Interviewer: What is the target, and where does the binder sit?

Designer: The target is desumoylating isopeptidase 1 from Xenopus laevis. A 66-residue, three-helix minibinder lies across a largely hydrophobic surface of its helices and loops. Every structure and outcome here is computed rather than measured.

Interviewer: The target sequence is: METAEGPHLVRLYVYDMSRGLARRLSPVMLGKQLEGIWHTSIIVFDEEFFYGREGITSCLPGRTMLGEPDSVMELGITEVTEEIFLEYLSSLGESGFSGESYHLFDHNCNTFSNEVAQFLTGKKIPSYITELPSEVLSTPLGQALRPLLDSVQIQPAGGNIFNRQSGPS

The starting binder is: MKKFDFAELHKILKKKSKEELFSESKEIRKEIEEMMESKNFNEDSEEFKELAQRLLFYNLVLIAYM

In silico complex, binder last:
């Protein structure tokens, strides 16, 4: 039973988009060892919060098209109330985390998770997650893909600051 | 060496839904796993490298839609 006053548990869901294959394939594919292709979300107040091209979004935990995470990390606890947190997210959506601000290498889901983790708990998420873009860009394939990925509009989200999902879609 | 087809990548980015990309990524992953289980598997083949690079691209694009 949760109270408005806290404390509230804060978790990080970590998804490996490659489902383990990056670890096996990255030496051949990139010439550099990677352990995964990371997407993350913040779990707090019984919701999963994340950021992408559609802006800041939430759903019931594990209800994205990715299903269950590959790992779950405990980030700590927060005294921040749900009301204050939602106001914070609204501000983020207006100031730097609109869908139009999304950039795969510089301003992505893991950037969001890192900012939110610091706001709620004072801790950053593990650096191997946030360092993934620089690891990819250090390779010839990453350099070749950068201009393509930088130049593409992946479908503008229209700038909604907060969306809720009811299930997979 | 056969180059990865950037015109195809543009088409993927502009025309496929996140659901299509996700479904296709699972198919690519399965194909890679089957190749890796083959007795004659050659990790240096251009076919294998091209497929692995395609999966990387799909995964990077899908992160933006998650």
């Amino acid at each position: 039973m949760e109270t408005a006053e806290g404390p509230h548990l804060v978790r990080l869901y970590v998804y490996d988009m490659s489902r383990g294959l990056a670890r096996r394939l990255s030496p051949v594919m990139l010439g550099k060892q990677l352990e995964g292709i990371w997407h993350t979300s913040i779990i707090v107040f019984d919701e999963e919060f994340f950021y992408g091209r559609e802006g800041i979004t939430s759903c019931l935990p594990g209800r994205t098209m990715l299903g269950e995470p590959d790992s779950v990390m405990e980030l700590g606890i927060t005294e921040v109330t749900e009301e204050i947190f939602l106001e914070y997210l609204s501000s983020l959506g207006e100031s730097g985390f609109s869908g139009e601000s999304y950039h795969l290498f510089d301003h992505n889901c893991n950037t969001f998770s890192n900012e939110v983790a610091q706001f709620l708990t004072g801790k950053k998420i593990p650096s191997y997650i946030t360092e993934l873009p620089s690891e990819v860009l250090s390779t010839p394939l990453g350099q070749a893909l950068r201009p393509l990925l930088d130049s593409v509009q992946i479908q503008p989200a229209g700038g909604n600051i907060f969306n809720r999902q009811s299930g997979p879609s | 060496m056969k180059k990865f087809d950037f015109a195809e990548l543009h088409k993927i980015l502009k025309k496929k839904s996140k659901e299509e990309l996700f479904s296709e990524s699972k198919e690519i992953r399965k194909e890679i796993e089957e190749m890796m289980e083959s007795k004659n598997f050659n990790e240096d083949s251009e076919e294998f490298k091209e497929l692995a690079q395609r999966l990387l691209f799909y995964n990077l694009v899908l992160i933006a839609y998650m």

We call the best design so far the reference. In the binder, loop residue D44 has no steady contact, and F48 in helix 3 rests on target L25. Is D44→Y + F48→V expected to increase affinity?

Designer: Yes, an increase is expected, and both substitutions enter the reference. Y44 reaches target V28, while V48 still meets target L25. The new ring may cover exposed hydrophobic surface, but neither substitution can be credited alone.

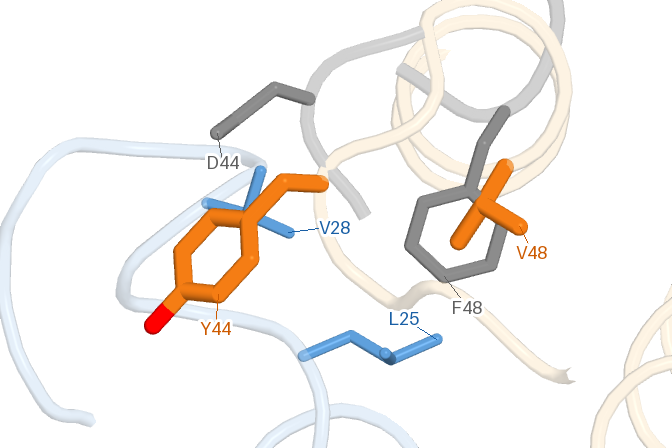
D44→Y + F48→V beside target L25 and V28, with old side chains gray, new ones orange and target residues blue. Throughout, dashed lines are the polar contacts of just the one model drawn; the text follows the consensus of the predictions, so the two can differ.

Interviewer: Binder K39 sits in a loop, with no lasting hold on the target. If K39→E were the only difference from the reference, would binding remain the same?

Designer: Yes, predicted binding is about the same, so K39 stays. Glutamate finds no partner either, which probably explains why reversing the charge matters so little.

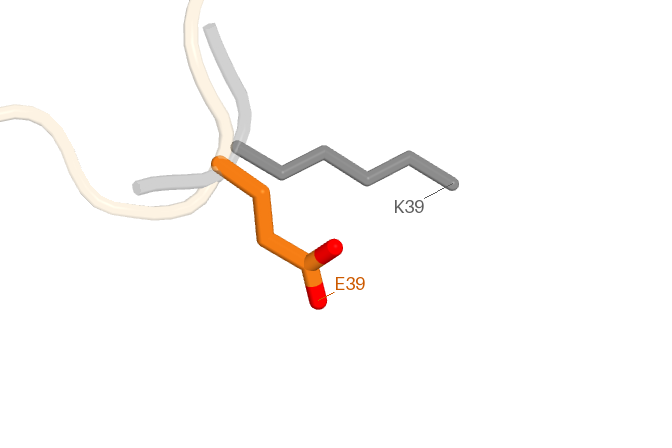
K39→E, with no target residue near enough to draw.

Interviewer: Binder A64, in helix 3, touches target R53 and Y102 and shares a backbone hydrogen bond with that arginine. Would ordering A64→V give me a better binder?

Designer: No, an equivalent one is predicted, and we keep alanine. Valine preserves those contacts and adds target L104 and V152. Perhaps the backbone bond, available to either residue, matters more than extra side-chain surface.

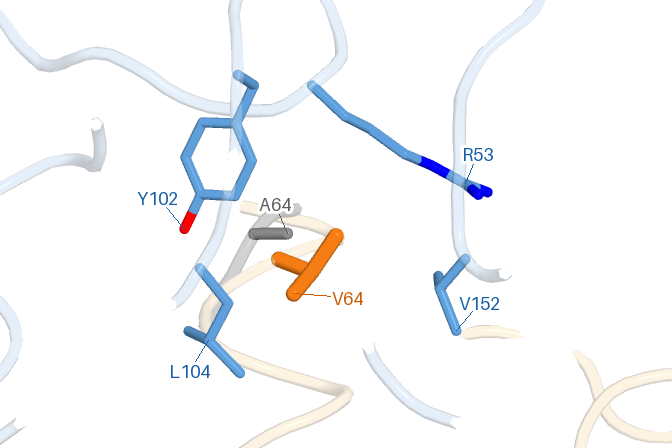
A64→V with target R53, Y102, L104 and V152.

Interviewer: Next door, binder I63 lies against target M17, H39 and C109. Would you label I63→Y a gain, a loss or neutral?

Designer: A large predicted loss, so I63 remains. Tyrosine keeps those neighbours, reaches target L104 and forms hydrogen bonds with target W38, Y102 and N110. However, binder I32, V48 and Q53 lose interactions with target L21, L25 and M29, respectively. Accommodating the larger ring may shift the binder at the expense of contacts elsewhere.

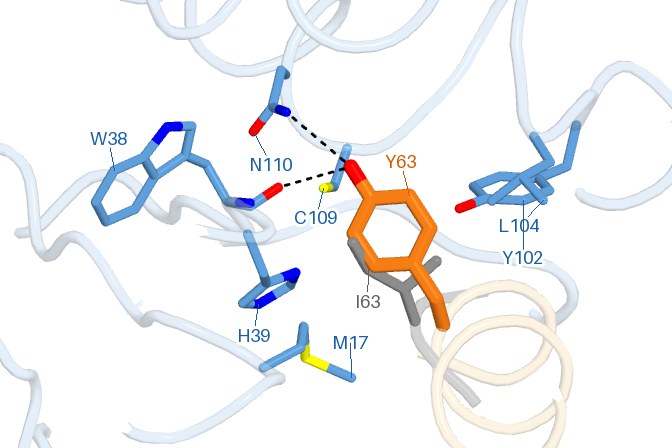
I63→Y among target M17, W38, H39, Y102, L104, C109 and N110.

Interviewer: Binder K49, in helix 3, only grazes target V28. Does K49→Q favour or disfavour binding?

Designer: It slightly favours predicted binding and joins the reference. Glutamine settles against target M29. A shorter, uncharged side chain may suit this hydrophobic edge better than lysine does.

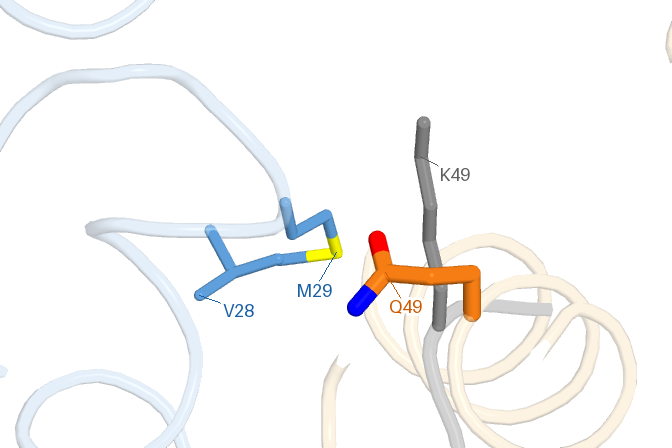
K49→Q near target V28 and M29.

Interviewer: Binder Y65 ends helix 3, touching target R53, E54 and I154 and hydrogen bonding to that isoleucine's backbone. Should we expect Y65→M to increase affinity?

Designer: No, essentially no change is expected, and tyrosine stays. Methionine merely brushes target R53, while binder I63 picks up target L104 and binder A52 meets target M29. Those gains might compensate, but the contacts offer no clear explanation.

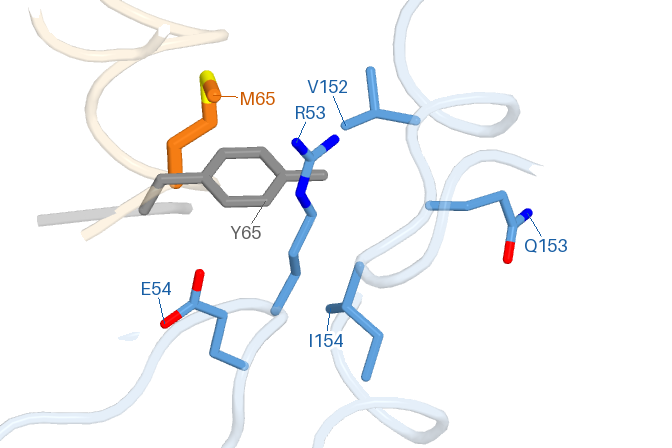
Y65→M with target R53, E54, V152, Q153 and I154.

Interviewer: In helix 1, binder F6 leans on target L141, L145 and L148. With F6→Y as the only difference, would binding stay the same?

Designer: Yes, roughly the same in the prediction, so the reference is unchanged. Tyrosine leaves those leucines for target A144 and hydrogen bonds to its backbone. Binder L9 and L13 now cover target L148, plausibly making up for the lost packing.

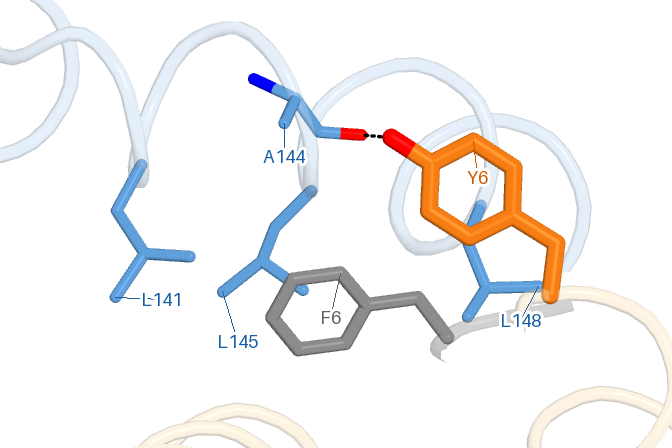
F6→Y beside target L141, A144, L145 and L148.

Interviewer: Binder I32, in helix 2, sits against target L21 and L25. Would I get a better binder by ordering I32→F?

Designer: No, a far worse one is predicted, and isoleucine stays. Phenylalanine touches the same leucines, but binder R29 loses target L21, and binder H10 loses target L148 and S151. The rigid ring may be too bulky here, disturbing how the other parts of the binder sit.

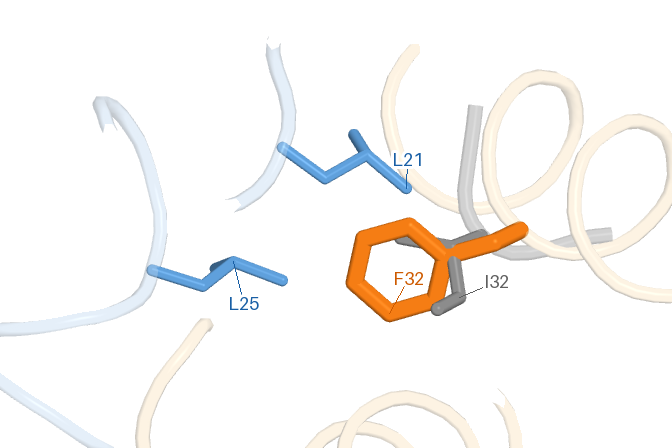
I32→F against target L21 and L25.

Interviewer: Binder H10, in helix 1, contacts target L148 and V152 and hydrogen bonds to target S151. Is H10→F a gain, a loss or neutral?

Designer: Neutral, as modelled, so we retain histidine. Phenylalanine cannot make that side-chain bond and rests on target L149 instead, while binder A7 meets target L148. Hydrophobic contact seems to offset the missing polar one.

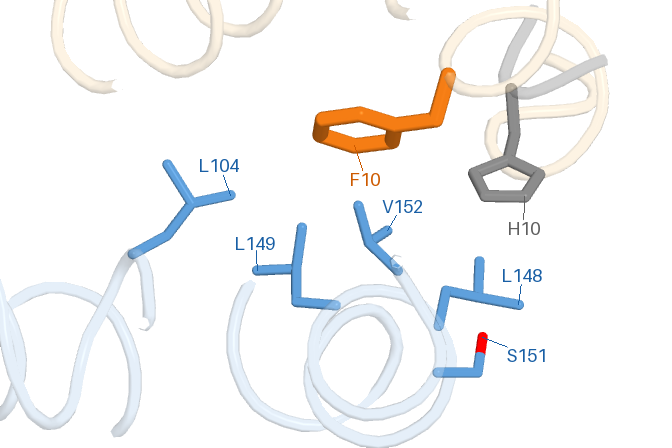
H10→F with target L104, L148, L149, S151 and V152.

Interviewer: Binder F22, in helix 2, touches target M65 and L66. Binder N59, in helix 3, lies on target M17 and hydrogen bonds to its backbone. Does F22→L + N59→S favour or disfavour binding?

Designer: The pair disfavours predicted binding, and neither is kept. L22 holds target M65 but loses target L66. S59 touches target M17 and I37 without the hydrogen bond. Either reduced packing or the missing bond could be responsible, and this round cannot separate them.

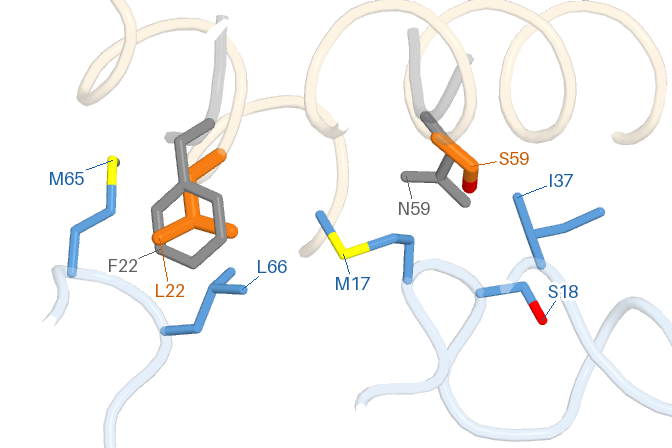
F22→L + N59→S near target M17, S18, I37, M65 and L66.

Interviewer: Back in helix 3, binder Q49 rests on target M29. Is Q49→Y expected to raise affinity?

Designer: No, a slight decrease is expected, so glutamine remains. Tyrosine also reaches target M29, so that contact alone cannot explain glutamine's advantage. Binder Q53 loses its hold on the same methionine, suggesting that the ring crowds a neighbour.

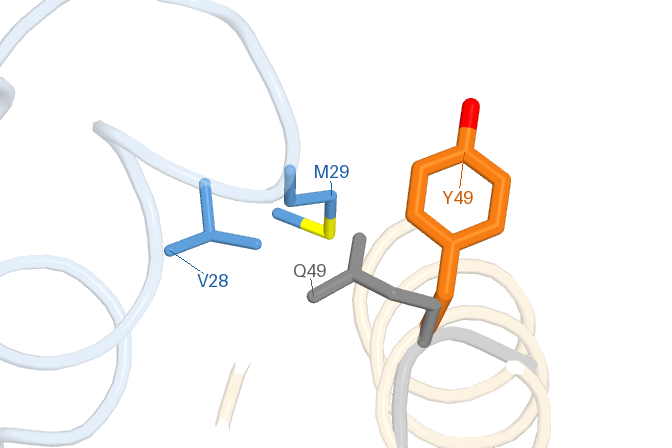
Q49→Y beside target V28 and M29.

Interviewer: Binder V61, also in helix 3, meets target V152 and I154. If V61→I were the sole change, would binding hold steady?

Designer: Yes, computed binding is about level, and valine stays. Although larger, isoleucine only skims target L149 and V152. Binder L13 gains contact with target V152, so the packing may simply be redistributed.

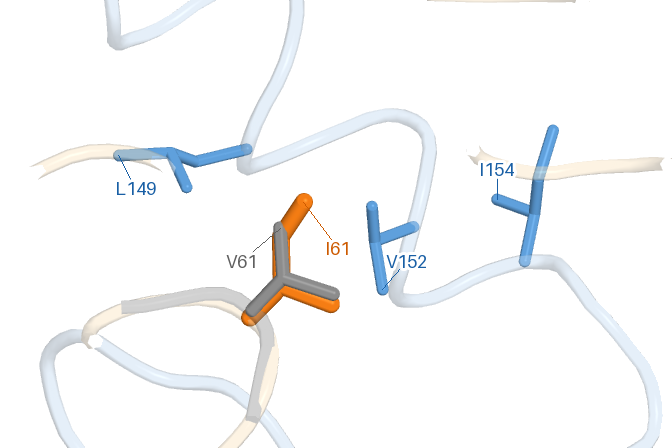
V61→I with target L149, V152 and I154.

Interviewer: Binder N59 still touches target M17 and bonds to its backbone. Would ordering N59→W improve on what I have?

Designer: No, the prediction is an equivalent binder, so asparagine is retained. Tryptophan keeps the hydrogen bond and spreads over target M17, S18, L21, M29 and I37. Both residues can donate that bond, which may be what counts. Contacts lost by binder F6 and H10 could also cancel the added packing.

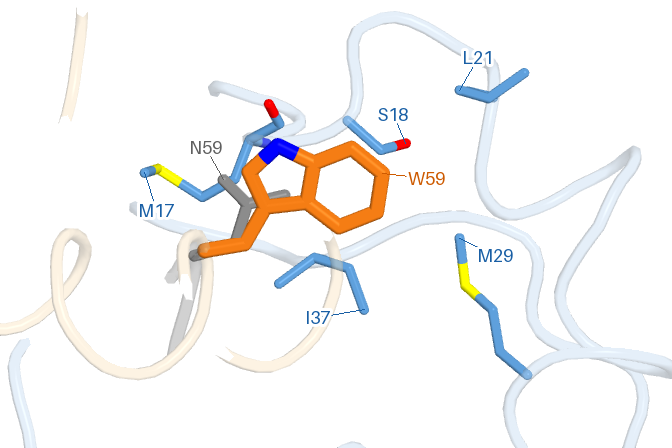
N59→W among target M17, S18, L21, M29 and I37.

Interviewer: Binder K14, in helix 1, makes only glancing contact with target V152 and Q153. How would you label K14→Q: gain, loss or neutral?

Designer: A slight predicted gain, and it becomes part of the reference. Glutamine sits against both residues and hydrogen bonds to the backbone of target Q153, while its own backbone bonds to target Q155. A neutral amide, able to donate and accept hydrogen bonds, probably suits this loop's exposed backbone.

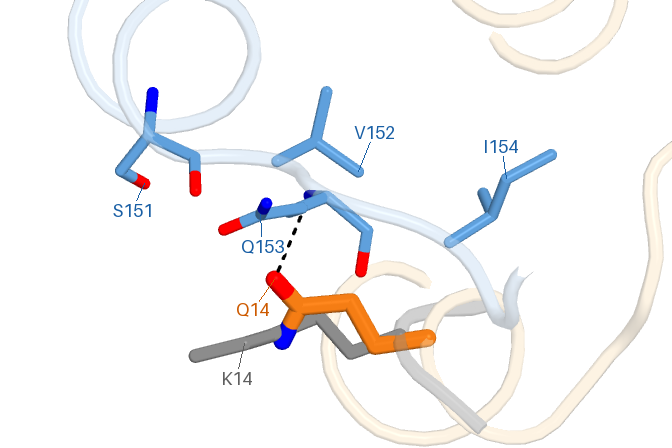
K14→Q beside target S151, V152, Q153 and I154.

Interviewer: Which design comes out best overall?

Designer: The one carrying K14→Q + D44→Y + F48→V + K49→Q. It is predicted to bind far better than the start, and its interface is modelled with confidence. Its sequence is: MKKFDFAELHKILQKKSKEELFSESKEIRKEIEEMMESKNFNEYSEEVQELAQRLLFYNLVLIAYM

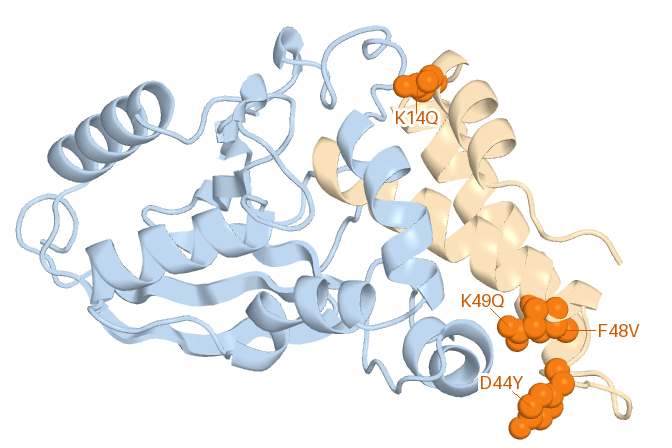
The whole final complex, with the target pale blue, the binder pale orange and side chains that differ from the start as orange spheres.

Interviewer: What does this target want from a binder?

Designer: The predictions favour closely fitted hydrophobic side chains, supported by hydrogen bonds to the target's backbone. Binder helix 3 carries much of the interface through L56, F57, L60 and I63, with a hydrogen bond donor at 59 and a backbone bond at 64. Binder F22 and I32 add packing from helix 2, while positions 6 and 10 in helix 1 tolerate the alternative rings tried.

Around that core, the predictions favour glutamine at binder positions 14 and 49, and Y44 together with V48. They argue strongly against the aromatic replacements at binder 32 and 63, plainly against shrinking 22 and 59 together, and mildly against tyrosine at 49. Extra contact at one position appears to help only when the rest of the binder stays well seated.